# Mutating a minibinder against a bacterial protein-tyrosine-phosphatase

The target was a bacterial protein-tyrosine-phosphatase: MGRHVLFVCTGNLCRSPLAEGILRKLLADRGINSIKVSSAGTFALTGWPAAELALEVAFHHKVDISSHRSRPISRELLDAADLVIGMERDHIIESNVVVKDGCGKYCLLSDFGPAHSRGREIEDPYGAPFDYFVSAYREIERHVEALLDHLVEHWGLNMPTDR

Its binding site consisted mostly of loops bearing aromatic and aliphatic side chains, flanked by acidic residues on helices.

The starting design was a 67-residue minibinder with two helices: MRRRRYANITLREAAYNIEAIGVYIERVEDEIRENDDGSPDFYRRIARRLKWIAWLADQVIDYLESQ

All structures and binding effects here were computed, and none was measured experimentally. Each mutant was made from, and compared with, the best design so far, called the working design. Residues belong to the binder unless marked as the target's.

## 1. Arg5Tyr + Asn8His + Ala15Val

In the N-terminal loop, Arg5 had no stable contact, while Asn8 lay against target Ala128 and Pro129 and shared a backbone hydrogen bond with target Gly127. Ala15, in helix 1, grazed target Trp48.

Predicted affinity was higher, and the mutant became the working design. The new residues behaved like the old, though Trp55 and Leu56 gained contacts with target Asp124 and Tyr126, respectively. Contacts at the mutated positions did not explain the gain.

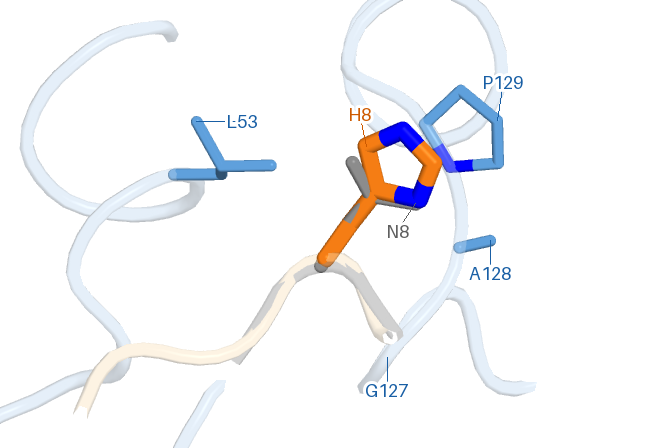
Asn8His, with the old side chain gray, the new one orange, and target Leu53, Gly127, Ala128 and Pro129 blue. In every panel, a dashed line is a polar contact in that particular model; some don't hold up in repeat predictions, and the text doesn't count them.

## 2. Tyr6Pro + Thr10Ser + Trp52Tyr

In the loop, Tyr6 had no regular partner and binder Thr10 touched target Glu52. Trp52, in helix 2, rested on target Thr10 and Phe43.

Grafting on these mutations improved the modelled grip, and they were kept. Ser10 hydrogen-bonded to target Glu52, Pro6 brushed target Gly127, and Tyr52 retained both partners. The new bond or a stiffer loop may have helped.

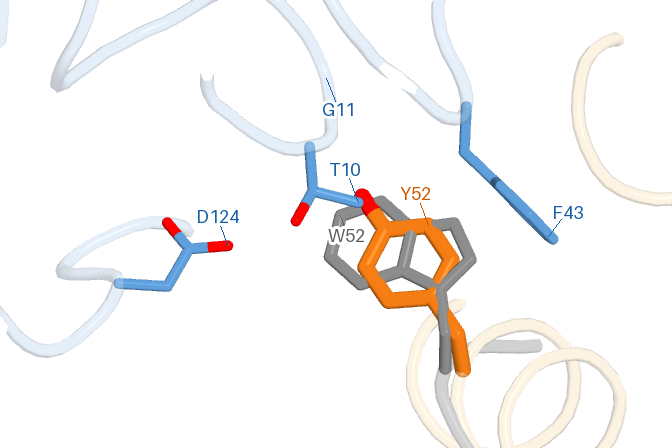
Trp52Tyr beside target Thr10, Gly11, Phe43 and Asp124.

## 3. Ala7Val + Glu13Tyr + Asn17Arg

Loop residue Ala7 skimmed target Gly127. In helix 1, Glu13 and Asn17 both touched and hydrogen-bonded to target Tyr126. Glu13 also met target Ala51 and bonded to the backbone of target Glu52.

This mutant was predicted to bind far less tightly. It could not be placed reliably, so its contacts were unknown. Larger side chains may have disrupted the hydrogen bonds around target Tyr126.

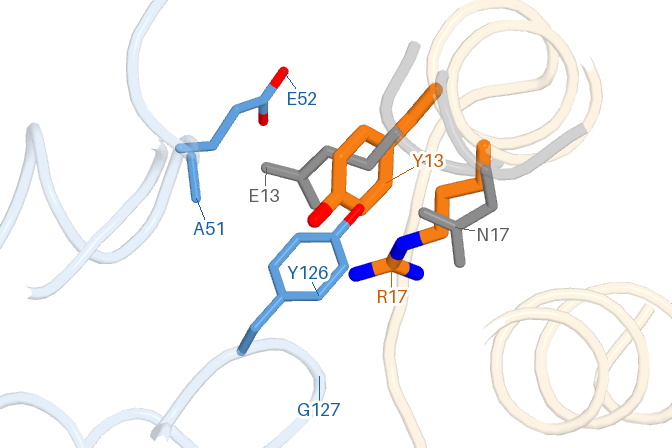
Glu13Tyr + Asn17Arg laid onto the earlier design's pose, near target Ala51, Glu52 and Tyr126.

## 4. Ala20Gln

Ala20, in helix 1, sat against target Leu45.

Versus the working design, the mutant was expected to be the weaker binder. Gln20 kept that contact and added a hydrogen bond to the backbone of target Phe43. Fitting a larger, polar group beside a hydrophobic patch probably cost more than the bond returned.

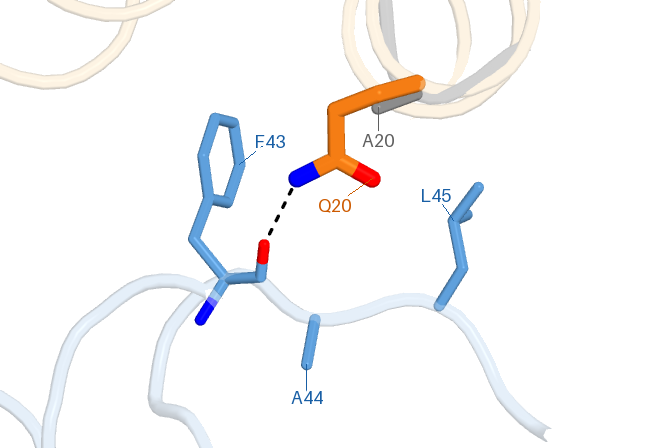
Ala20Gln with target Phe43, Ala44 and Leu45.

## 5. Tyr5Glu + Tyr16Met + Arg48Glu

Tyr5 by now lay against target Ala128, Pro129 and Tyr132. Tyr16, in helix 1, contacted target Leu13, Leu45 and Trp48. Arg48, in helix 2, formed salt bridges with target Asp90 and Glu94.

These mutations were a large setback for predicted binding. Neither glutamate held a contact, Met16 reached only target Trp48, and His8 lost its backbone bond. Reduced packing and charge repulsion could both have contributed.

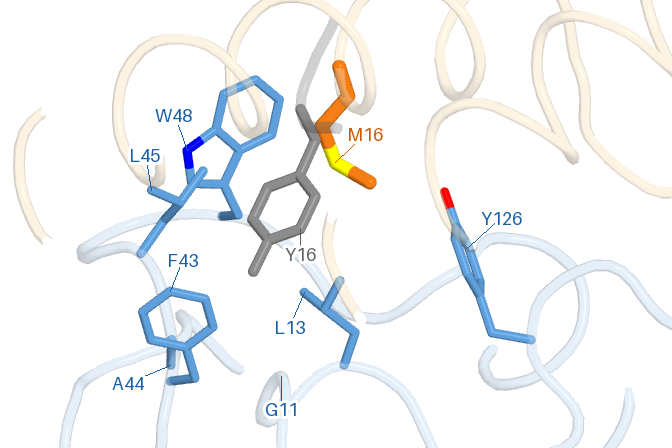
Tyr16Met among target Leu13, Leu45 and Trp48.

## 6. Ala7Tyr + Ser10Arg + Arg45Tyr

Ala7 grazed target Gly127, Ser10 bonded to target Glu52, and Arg45, in helix 2, leaned on target Glu94 and Val97.

Computed affinity was lower. Arg10 made a salt bridge with target Glu52, but Tyr45 missed target Val97 and Ile9 left target Tyr126. The lost packing may have outweighed the new charge pairing.

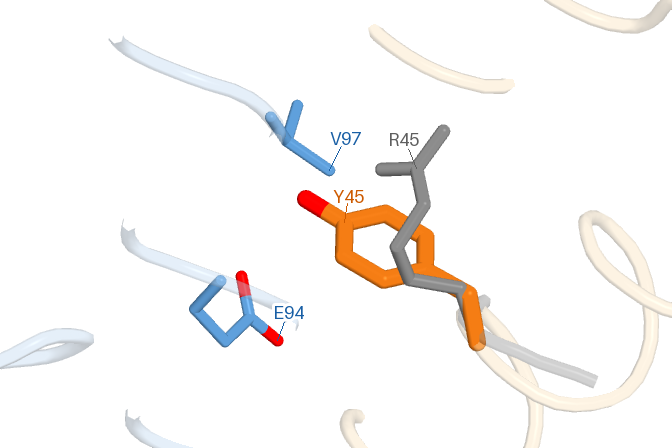
Arg45Tyr near target Glu94 and Val97.

## 7. Arg12Met + Glu13Arg + Gln59Ile

Arg12, in helix 1, lay along target Trp48, Pro49 and Glu52 and bonded to the backbone of target Ala50. Glu13 spanned target Ala51, Glu52 and Tyr126. Gln59, in helix 2, bonded to that tyrosine's backbone.

Adding these mutations loosened the predicted grip. Arg13 found new backbone bonds and a salt bridge with target Glu52, but hydrogen bonds from positions 10, 12 and 59 disappeared. The original polar network apparently fitted better.

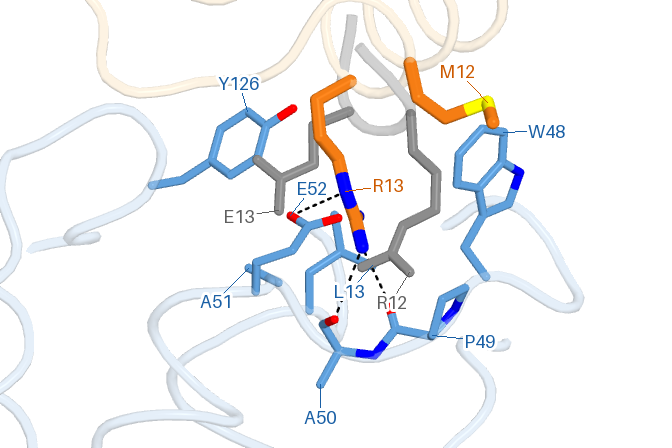
Arg12Met + Glu13Arg beside target Trp48, Pro49, Ala50 and Glu52.

## 8. Asn17Arg + Ala20Ser + Tyr24Leu

Along helix 1, Asn17 bonded to target Tyr126 and Ala20 touched target Leu45. Tyr24 covered target Phe43 and Ala44, bonding to the latter's backbone.

The mutant was modelled as much the weaker binder. The binder shifted, Arg17 made no hydrogen bond, Ser20 made only glancing contacts, and His8 lost its hold. Leu24 met target Phe43 and Leu45. This comparison alone could not assign the loss to one mutation.

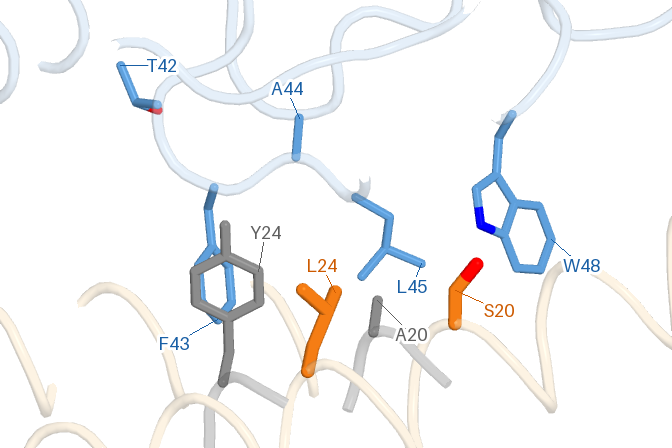
Ala20Ser + Tyr24Leu with target Phe43, Ala44, Leu45 and Trp48.

## 9. Arg12Leu + Arg49Phe + Leu56Ile

Arg12 lined the target stretch from Trp48 to Glu52. In helix 2, Arg49 touched target Phe43 and paired with target Glu94, while Leu56 met target Tyr126.

The combination set back computed binding. The binder adopted a different pose, with Leu12 disengaged and Ile56 against target Phe43 and Leu45. Phe49 touched target Phe43, Asp90 and Glu94, probably a poor setting for a ring unable to form salt bridges.

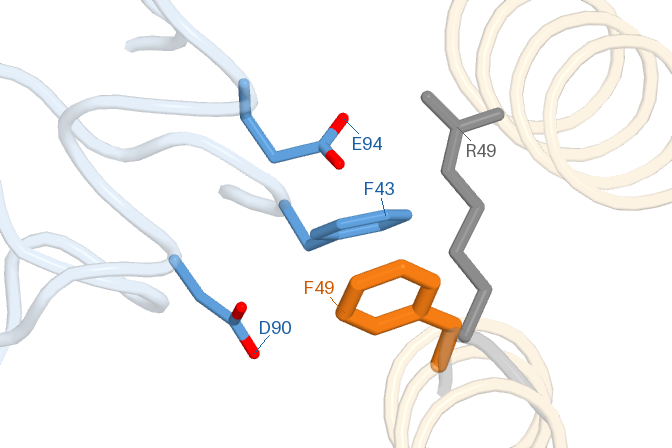
Arg49Phe near target Phe43, Asp90 and Glu94.

## 10. Arg12Tyr + Val23Ala + Tyr24Ile

Arg12 and Tyr24 bonded to the target backbone at Ala50 and Ala44, respectively. Val23, in helix 1, touched target Leu45.

Predicted affinity was similar, and the working design was retained. Both bonds vanished and Ala23 only grazed its partner, but Tyr12 rested on target Trp48 and Pro49, and Ile24 on target Phe43. Those bonds seemed dispensable when packing remained, although opposing effects could have cancelled.

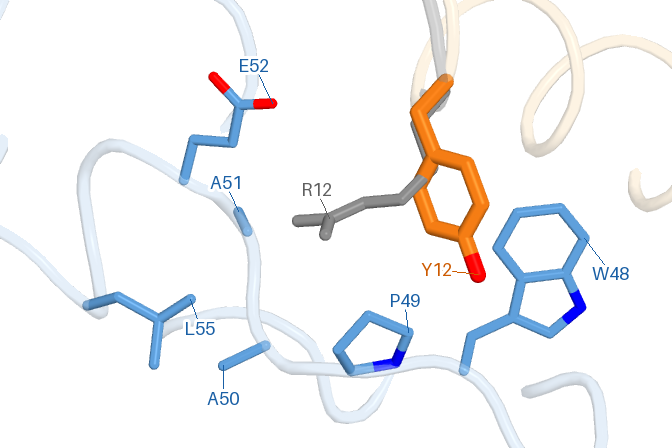
Arg12Tyr alongside target Trp48, Pro49 and Glu52.

## 11. His8Phe + Ser10Gly + Tyr52Phe

His8 held the target loop from Gly127 to Pro129, Ser10 bonded to target Glu52, and Tyr52 touched target Thr10 and Phe43.

These mutations greatly loosened the modelled grip. Phe8 retained only target Pro129, Gly10 had no lasting contact, and Glu13 lost its bond to target Glu52. Phe52 kept both partners, making the loop mutations the likelier cause.

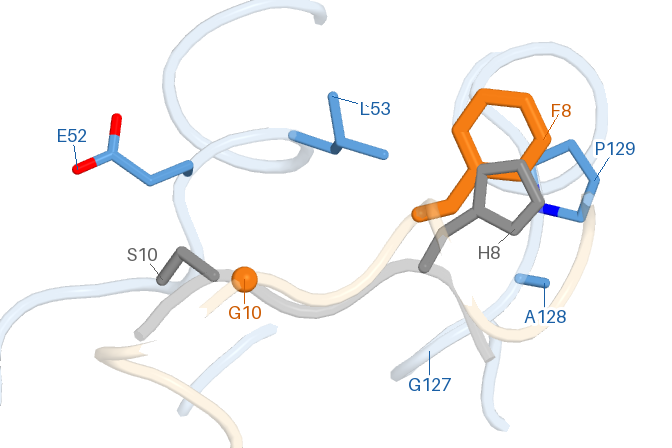
His8Phe + Ser10Gly with target Glu52, Gly127, Ala128 and Pro129.

## 12. Arg12Glu + Tyr16Arg + Arg48Lys

Arg12 lay against target Trp48, Pro49 and Glu52, and Tyr16 against target Leu13, Leu45 and Trp48. Arg48 bridged target Asp90 and Glu94.

This mutant was expected to bind less tightly. Glu12 put a negative charge beside target Glu52, Arg16 lost both leucines, and Lys48 paired only with target Asp90. Any of these could have contributed.

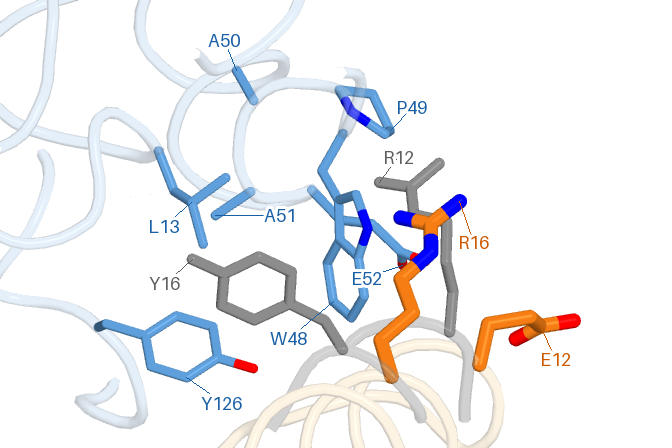
Arg12Glu + Tyr16Arg near target Leu13, Trp48, Pro49 and Glu52.

## 13. Ala20Ile + Arg45Glu + Tyr52Asn

Ala20 contacted target Leu45, Arg45 met target Glu94 and Val97, and Tyr52 covered target Thr10 and Phe43.

The mutant was predicted to be by far the weaker binder. Ile20 additionally reached target Phe43, but Glu45 and Asn52 disengaged. Losing the ring, adding an acid near acids, and crowding position 20 were all plausible costs.

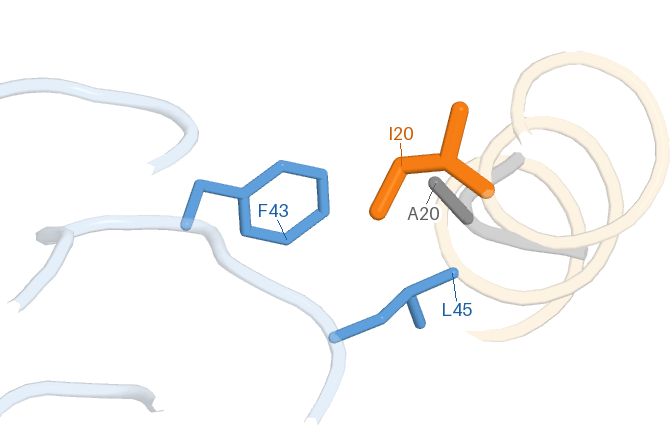
Ala20Ile beside target Phe43 and Leu45.

## 14. Arg12Gln + Glu13Lys + Glu19Arg

Arg12 and Glu13 bonded to the target backbone at Ala50 and Glu52, respectively. Further along helix 1, Glu19 touched target Leu45.

Together, the mutations were a major setback for modelled binding. The new residues made faint contacts at most, Ser10 lost its bond, and Ile9 and Asn17 no longer lay against target Tyr126. Positions 12 and 13 may have helped hold their neighbours in place.

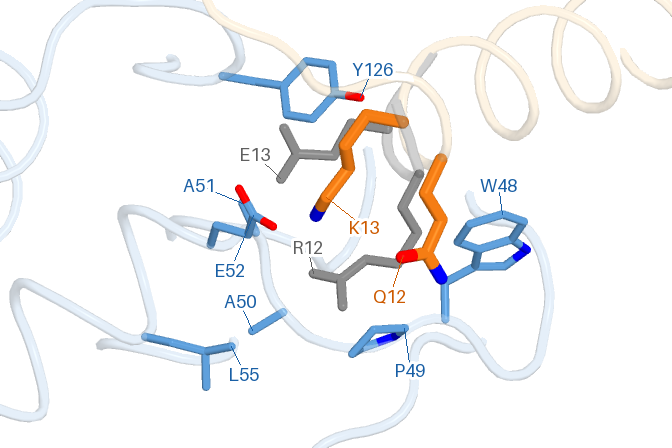
Arg12Gln + Glu13Lys with target Trp48, Ala51, Glu52 and Tyr126.

## 15. Tyr16Glu

Tyr16 nestled among target Leu13, Leu45 and Trp48.

Computed affinity was far lower. Glu16 kept only target Trp48, and Glu13 lost packing against target Ala51 and Tyr126. This single mutation suggested that a short, charged side chain could not replace a ring on this hydrophobic patch.

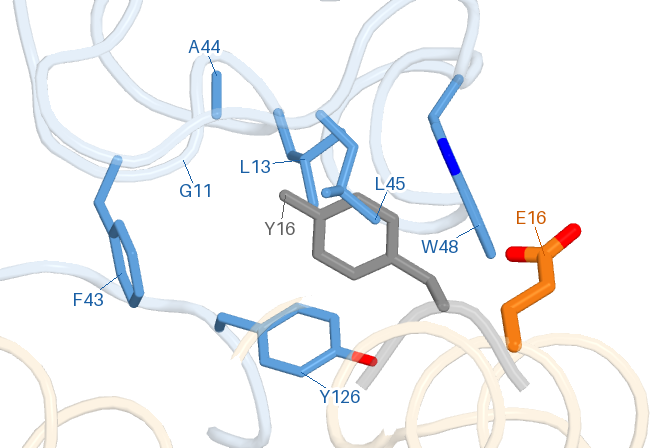
Tyr16Glu among target Leu13, Leu45, Trp48 and Tyr126.

## 16. Tyr24Leu

Tyr24 touched target Phe43 and Ala44 and bonded to the latter's backbone.

Grafting on Tyr24Leu improved the predicted grip, and it was kept. Leu24 settled against target Phe43 and Leu45, while Arg27 took over the backbone bond. Val28 reached target Phe43, and Glu19 reached target Trp48. Leucine probably fitted this nonpolar surface better, which pointed to Asn17Arg, Ala20Ser or both as the problem in mutant 8.

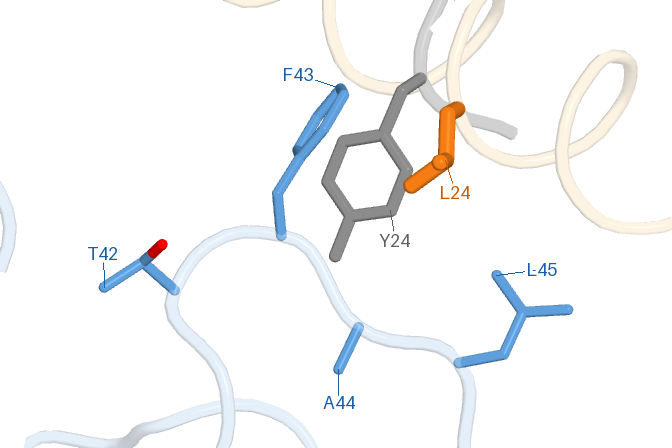
Tyr24Leu beside target Phe43, Ala44 and Leu45.

## The final design and what this target wants

Mutant 16 was the best overall, carrying Arg5Tyr + Tyr6Pro + Asn8His + Thr10Ser + Ala15Val + Tyr24Leu + Trp52Tyr. It had a confidently modelled interface and was predicted to bind far better than the starting design.

Final sequence: MRRRYPAHISLREAVYNIEAIGVLIERVEDEIRENDDGSPDFYRRIARRLKYIAWLADQVIDYLESQ

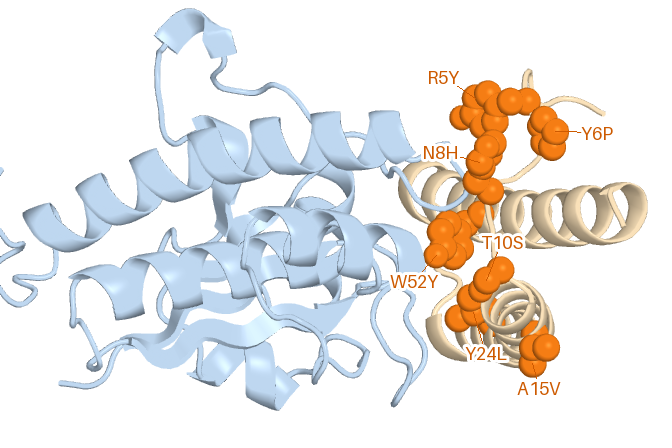
The final complex, with the target pale blue, the binder pale orange, and side chains that differ from the start as orange spheres.

The predictions favored a hydrophobic face on helix 1: tyrosine at 16 against target Leu13, Leu45 and Trp48, a small alanine at 20, and leucine at 24 against target Phe43 and Leu45. Single mutations supported these three choices.

Evidence elsewhere came from combined mutations and was less certain. It favored His8 bonded through its backbone to target Gly127, and hydrogen-bonding Ser10, Glu13, Asn17 and Gln59 around target Glu52 and Tyr126. Position 12 suited arginine and appeared to tolerate tyrosine. Helix 2 did best with an aromatic residue at 52 against target Thr10 and Phe43, and arginines at 45, 48 and 49 facing the target's acidic Asp90 and Glu94 patch.

The predictions disfavored acids at 12, 16, 45 or 48, basic or bulky replacements at 13 and 17, and larger residues at 20. An added hydrogen bond or salt bridge did not by itself ensure better predicted binding.